# Mutations at the interface of a nanobody and a Nocardioidaceae peptidase

The starting design was a 119-residue nanobody (VHH), modelled against a mostly helical surface of a peptidase from Nocardioidaceae.

Target sequence, possibly a single domain: MRGPAVLPAVPGRPELPTGRERFDDLALGIVTEIDSRWQDRLGLVEYAVEDTPQIPDDWTSGTVPLSSLVRGSGATPTRLVLFRRPIEHRCETRTDLEAMVLTIVVEQVAELLGIEAEDVDPRYDTGD

Starting binder: QLQLQESGPGLVKPSETLSLTCTVSGGSSSISGKAWGWIRQPPGKGLEWIGHILHPRIPHYEPSLENRVTISVDTSKNQFSLKLSSVTAADTAVYYCARVRLATGSFHRGQGTLVTVSS

In silico complex, binder last:
């Protein structure tokens, strides 16, 4: 007599975050901080992460965009998308990833506001 | 407004190291915390990305060149540099330094400098 070998999930122990979940949590933190600082001027911005950008899997150019920004109009919100795979591919450590995501978000928010990237977030100018 | 000026020898012998410097000036032009890169255009061909660096810690190079290329930054001189080792005639090109927008992959580049690899 042989029942299923599957044990129940361990109660109260959260699953370790996947690489996608760790990226999303890091990106959400950065986005939330910058958006809250500028929300009076930004209006509604939708932020998203996509794993598979609209770039072929055999892409070999280092000039591939790491994000897309589509400025909204009327009732359509502005949409900023981070491309996780190409961003992670360029980074070895969590500190690298934080710097890369910060740089990307600051560059796009600066574009939206029509101001210098250094004025969006002081961490941009220091490379931290 | 941002200005980028390439400098370095215009002639390099095969097997030696191509070495170029880009001087950054204009605007509130701190070189720190920004992405800087090099691109080239071989004769009769399109632009080829060489690499860039998000100073101080995140280089990203074209895979076919990765073993031969180094991009570095000198904050005290507001300059960044390219070293490309073991050059051949295939490395003859106009070389441009650039400010890189990481978000979009676009470049604001300098005027370019021709480097010829020849005996």
């Amino acid at each position: 007599m042989r029942g299923p070998a599957v044990l129940p999930a361990v109660p109260g122990r959260p699953e370790l975050p996947t690489g996608r979940e760790r990226f999303d949590d890091l990106a959400l933190g950065i986005v939330t901080e910058i958006d809250s600082r500028w929300q009076d001027r930004l209006g509604l911005v939708e932020y998203a992460v996509e794993d598979t950008p609209q770039i072929p899997d055999d892409w070999t150019s280092g000039t591939v965009p790491l994000s897309s920004l589509v400025r909204g109009s009327g009732a359509t919100p502005t949409r900023l998308v981070l491309f996780r795979r190409p961003i992670e591919h360029r980074c070895e450590t969590r500190t690298d990833l934080e710097a890369m995501v910060l740089t990307i978000v600051v560059e796009q928010v600066a574009e939206l506001l029509g101001i210098e990237a250094e004025d969006v977030d002081p961490r941009y100018d220091t490379g931290d | 407004q941002l200005q980028l000026q390439e400098s370095g020898p215009g002639l390099v012998k095969p097997s030696e190291t191509l070495s170029l410097t880009c001087t950054v000036s204009g605007g509130s032009s701190s070189i720190s915390g920004k992405a800087w890169g090099w691109i080239r255009q071989p004769p009769g061909k399109g632009l080829e990305w060489i690499g860039h660096i998000l100073h101080p810690r995140i280089p990203h190079y074209e895979p076919s060149l990765e073993n031969r290329v180094t991009i570095s930054v000198d904050t005290s001189k507001n300059q960044f540099s390219l070293k490309l080792s073991s050059v051949t005639a295939a490395d003859t090109a106009v070389y441009y330094c650039a400010r890189v927008r990481l978000a979009t992959g676009s470049f604001h580049r300098g005027q370019g400098t021709l480097v010829t690899v020849s005996s």

Residues were numbered sequentially along each chain, not by an antibody scheme. All structures and binding effects were computed predictions rather than measurements.

In the binder's CDR2, Leu54, Arg57, Ile58 and His60 covered a target patch running from Arg90 to Thr103. In CDR3, the backbone of Leu102 and Ala103 hydrogen-bonded to target Leu66, Ser67 and Glu107. Lys34 of CDR1 formed a salt bridge with target Glu118.

## Variant 1: Tyr52, Val54 and Leu57

Per the model, tyrosine in place of His52, valine in place of Leu54 and leucine in place of Arg57 probably lowered affinity sharply. Leu54 had rested against target Met100 and Thr103, and Arg57 against Thr95. The shorter valine may have fallen out of reach, but the variant could not be positioned reliably.

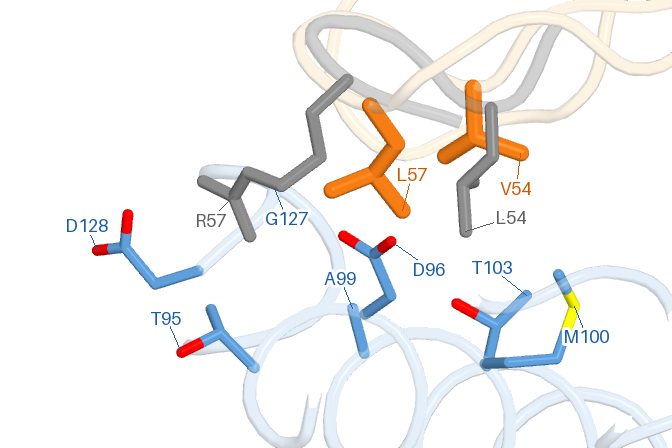
Leu57 and Val54 (orange) and the old side chains (gray), overlaid on the earlier pose near target Thr95, Met100 and Thr103 (blue). Throughout, dashed lines are the polar contacts of just the one model drawn; the text counts only contacts that most of the models share.

## Variant 2: Ile102 and Leu104

With isoleucine in place of Leu102 and leucine in place of Thr104, predicted recognition was much poorer. Binder Leu102 had contacted target Thr103 and Glu107, whereas Thr104 only grazed the surface. No dependable pose emerged, though isoleucine's branching near the backbone may have been awkward here.

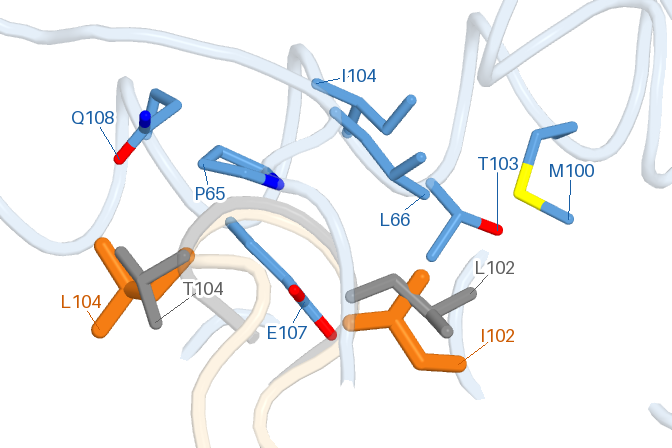
Binder Ile102 and Leu104 near target Pro65, Thr103 and Glu107.

## Variant 3: Tyr57 and Trp102

Tyrosine in place of Arg57 and tryptophan in place of Leu102 gave computed binding far below that of the starting design. The original residues had lain against target Thr95 and Thr103, respectively. Aromatic rings may have been too bulky, but their placement was uncertain.

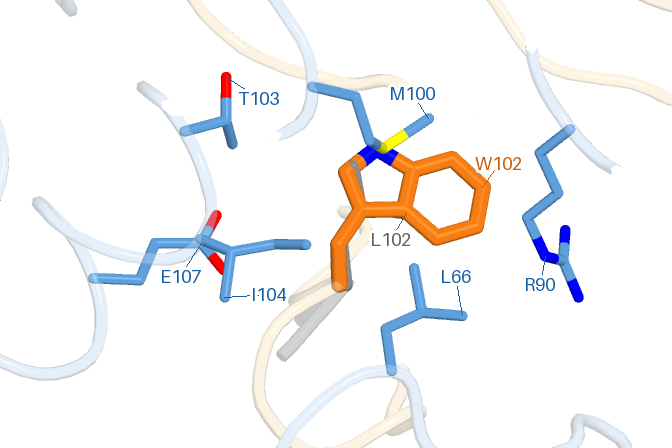
Binder Trp102 near target Leu66, Met100 and Thr103.

## Variant 4: Val54 and Met102

Valine in place of Leu54 and methionine in place of Leu102 were expected to leave a much weaker binder. Both leucines had met target Thr103. The model settled on no clear arrangement, suggesting that hydrophobicity alone was insufficient at this pair of positions.

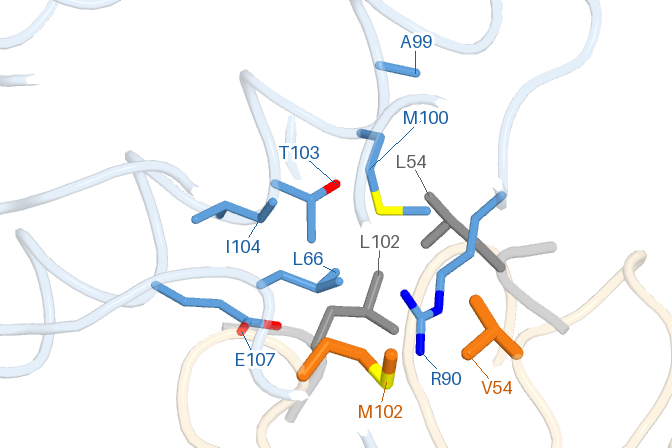
Binder Met102 and Val54 near target Met100 and Thr103.

## Variant 5: Met103 and Thr105

Methionine in place of Ala103 and threonine in place of Gly105 probably cut affinity severely, according to the model. Ala103 had fitted against target Ile104 and Gln108 while its backbone made hydrogen bonds. Larger side chains may have crowded this close approach, although no trustworthy structure confirmed it.

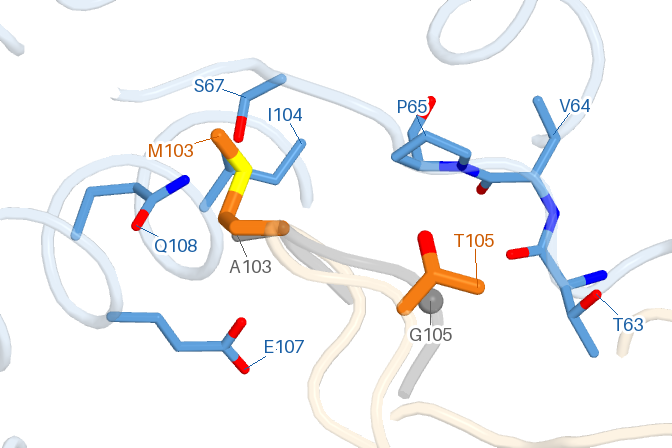
Binder Met103 and Thr105, overlaid on the earlier pose near target Pro65, Ser67 and Gln108.

## Variant 6: Phe33, His57 and Leu103

With phenylalanine in place of Gly33, histidine in place of Arg57 and leucine in place of Ala103, predicted recognition was far poorer. Gly33 had only skimmed target Tyr124 through Gly127. Crowding at binder position 103 was again plausible, but the complex was too uncertain to implicate any one mutation.

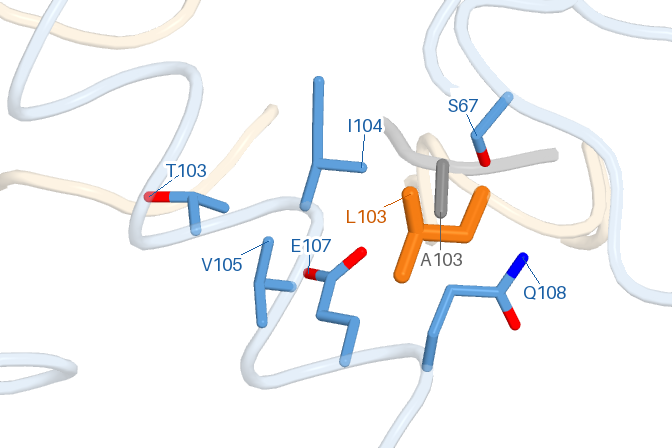
Binder Leu103 near target Ser67, Ile104 and Gln108.

## Variant 7: Phe58 and Ser101

Phenylalanine in place of Ile58 and serine in place of Arg101 left modelled binding far short of the starting design's. Ile58 had leaned on target Asp96 and Met100, and Arg101 had hydrogen-bonded to the backbone of target Glu107. Serine was probably too short for that bond, though the new contacts remained unresolved.

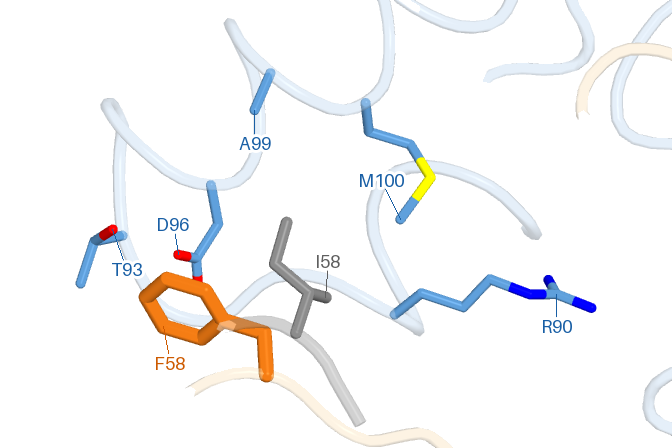
Binder Phe58, overlaid on the earlier pose near target Arg90, Asp96 and Met100.

## Variant 8: Gly32 and Leu33

Glycine in place of Ser32 and leucine in place of Gly33 were predicted to make a stronger binder. Where Gly33 had made only glancing contact, Leu33 nestled against the target's Leu102, Arg123 and Gly127, and its backbone hydrogen-bonded to target Thr103 and Tyr124. Gly32 remained peripheral but may have let the loop bend to fit.

The pose shifted. Binder Arg99 gained a salt bridge with target Glu118, while Ala103 lost its bonds to the backbone of target Leu66 and Ser67. This variant replaced the start as the best design so far.

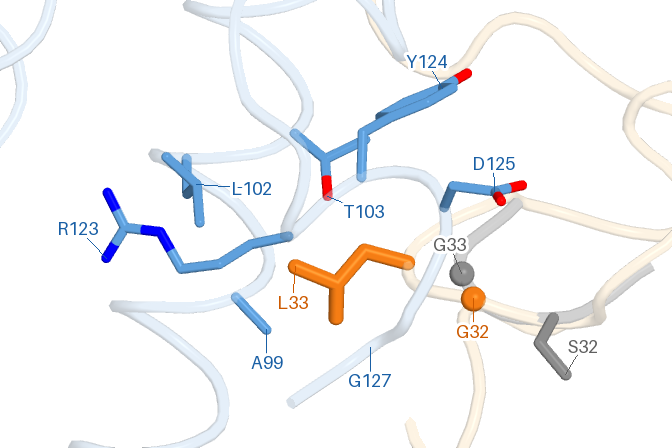
Binder Leu33 and Gly32 near target Leu102, Arg123 and Tyr124.

## Variant 9: Gly33 and Met58

Per the model, glycine in place of Leu33 and methionine in place of Ile58 probably lowered affinity greatly. Position 33 lost its packing and hydrogen bonds, and Met58 lacked the contact with target Arg90 that Ile58 had acquired. Binder Ala103 regained its earlier backbone bonds and Arg99 lost its salt bridge, suggesting that Leu33 had helped hold the shifted pose.

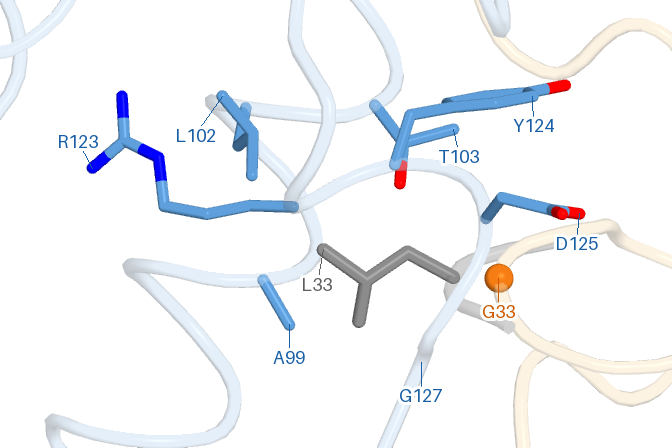
Binder Gly33 near target Leu102, Thr103 and Tyr124.

## Variant 10: Ala32 and His58

With alanine in place of Gly32 and histidine in place of Ile58, computed recognition was much poorer. No reliable binding geometry was found. The polar histidine may have been a poor substitute for isoleucine against target Arg90, Asp96 and Met100, or alanine may have restricted CDR1.

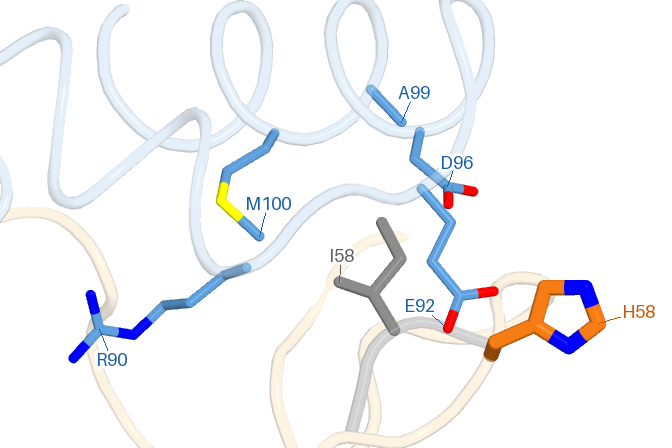
Binder His58 near target Arg90, Asp96 and Met100.

## Variant 11: Ser32 and Met58

Serine in place of Gly32 and methionine in place of Ile58 put predicted binding far behind that of the best design so far. The nanobody had no well-defined position despite retaining Leu33. That leucine therefore seemed to need Gly32, Ile58 or both.

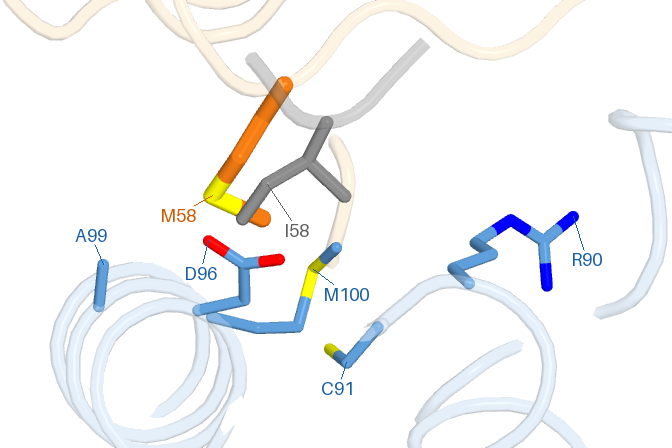
Binder Met58 near target Arg90, Asp96 and Met100.

## Variant 12: Phe54 and Trp103

Phenylalanine in place of Leu54 and tryptophan in place of Ala103 were expected to yield a far weaker binder. Position 54 extended its contact from target Met100 to Ala99 and Thr103. Trp103 reached target Leu69 and Glu111 but lost alanine's backbone bond to target Ser67. The broader packing did not explain the result; tryptophan's bulk may have disturbed the seating of CDR3.

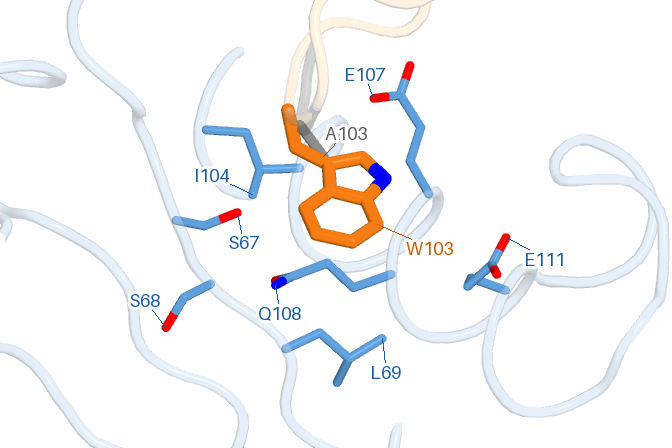
Binder Trp103 near target Ser67, Leu69 and Glu111.

## Variant 13: Phe54, Asn55 and Asp60

According to the model, phenylalanine in place of Leu54, asparagine in place of His55 and aspartate in place of His60 probably raised affinity. Phe54 again spread across target Ala99, Met100 and Thr103. Where His60 had hydrogen-bonded to target Arg90, the negatively charged Asp60 formed a salt bridge, and binder Arg57 gained another with target Asp96. Asn55 merely brushed the surface.

No single mutation could be credited, but the result pointed to Trp103 as the likelier liability in the preceding variant. All three mutations were carried forward.

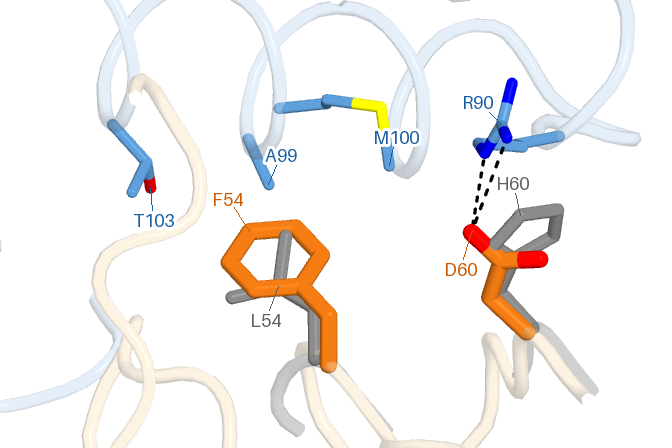
Binder Phe54 and Asp60 near target Arg90, Ala99, Met100 and Thr103.

## Variant 14: Gln54 and Tyr99

With glutamine in place of Phe54 and tyrosine in place of Arg99, predicted recognition was far poorer. Gln54 hydrogen-bonded to target Thr103 but packed only against Met100. Tyr99 kept a hydrogen bond to target Tyr124 without arginine's packing or positive charge, and binder Leu33 lost its bond to target Thr103. The new polar contact apparently could not offset these losses.

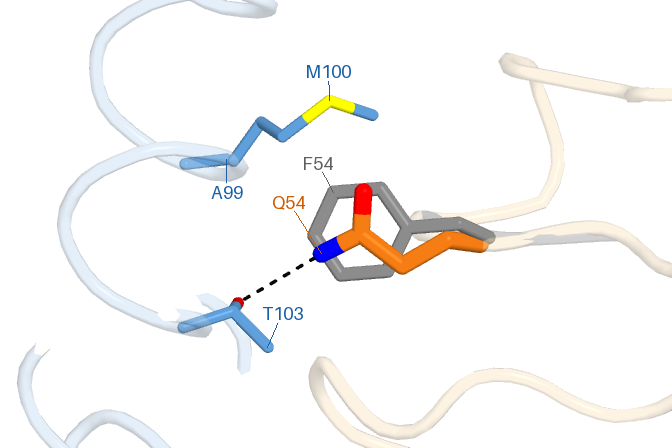
Binder Gln54 near target Ala99, Met100 and Thr103.

## Variant 15: Thr59 and Tyr101

The variant with threonine in place of Pro59 and tyrosine in place of Arg101 outperformed the best design so far in computed binding. Arg101 had by now scarcely reached target Glu107, whereas Tyr101 lay against it, perhaps because a flat ring suited the nonpolar stem of that glutamate. Position 59 made no lasting contact either way, though removing proline could have relaxed CDR2. Both mutations were kept.

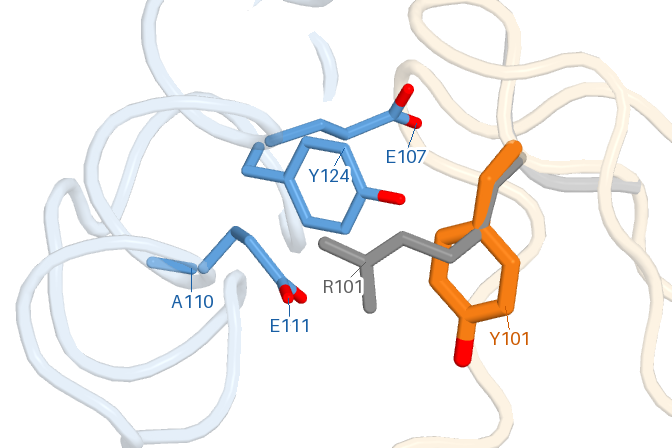
Binder Tyr101 near target Glu107, Ala110, Glu111 and Tyr124.

## Variant 16: Leu52, Ser58 and His103

Leucine in place of His52, serine in place of Ile58 and histidine in place of Ala103 were predicted to leave a weaker binder. Position 52 lost a faint contact with target Thr63. Ser58 traded isoleucine's packing for a hydrogen bond to the backbone of target Arg90. His103 kept its backbone bonds and added side-chain bonds to target Glu107 and Glu111, but lost contact with Ile104. Lost hydrophobic packing may have outweighed the polar gains.

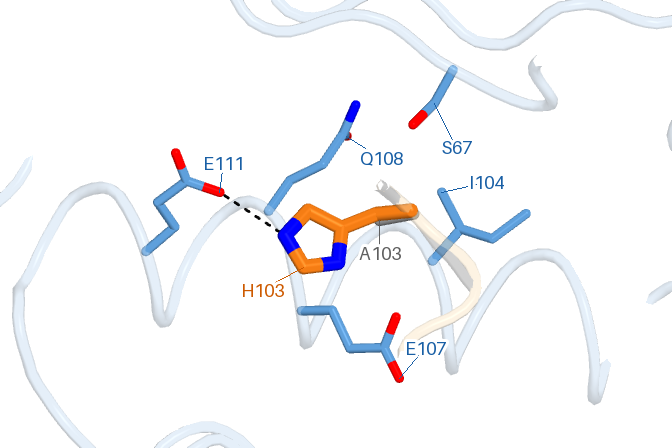
Binder His103 near target Ser67, Glu107 and Glu111.

## Variant 17: Leu28 and Gly30

Per the model, leucine in place of Ser28 and glycine in place of Ser30 probably left affinity about the same. Position 28 gave up its contact with target Glu118, and position 30 its marginal contact with target Asp125. Both serines appeared dispensable, and the mutations were not retained.

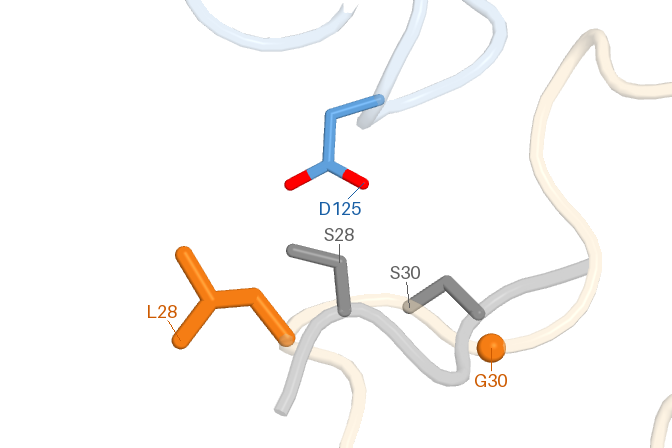
Binder Leu28 and Gly30 near target Asp125, with the old binder overlaid on the new pose.

## The final design

Variant 15 was the overall best, with predicted binding far better than that of the starting design. It carried Gly32, Leu33, Phe54, Asn55, Thr59, Asp60 and Tyr101, and its interface was modelled with confidence.

Final binder: QLQLQESGPGLVKPSETLSLTCTVSGGSSSIGLKAWGWIRQPPGKGLEWIGHIFNPRITDYEPSLENRVTISVDTSKNQFSLKLSSVTAADTAVYYCARVYLATGSFHRGQGTLVTVSS

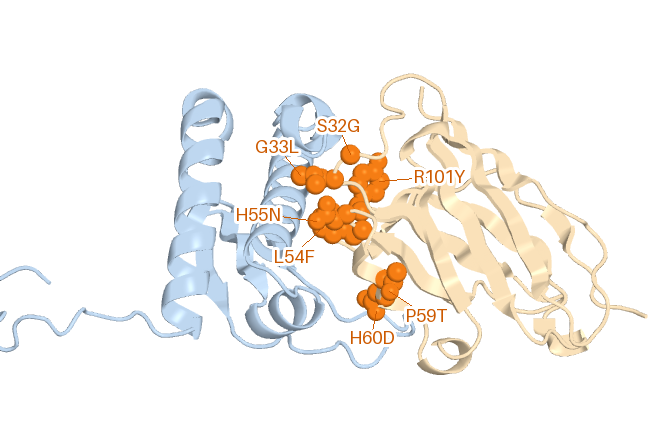
The final complex, with the target in pale blue, the binder in pale orange and side chains that differ from the start as orange spheres.

## What this target wants from a binder

In CDR1, the predictions favored glycine at 32 followed by leucine at 33, which settled against target Leu102, Tyr124 and Gly127. In CDR2, they favored an aromatic ring at 54 and isoleucine at 58, both covering target Met100. In CDR3, they favored tyrosine at 101, leucine at 102 and a small alanine at 103, with the backbone bonded to target Ser67 and Glu107.

Complementary charges surrounded this packing. Binder Lys34 and Arg99 paired with target Glu118, binder Arg57 with target Asp96, and binder Asp60 with target Arg90.

The predictions disfavored every variant that enlarged binder Ala103 or replaced Arg57, Ile58 or Leu102, as well as those with valine or glutamine at 54. Because mutations always came in groups, these preferences remained inferences. Overall, the models favored closely fitted nonpolar side chains and matched charges over extra bulk or hydrogen bonds gained at the expense of packing.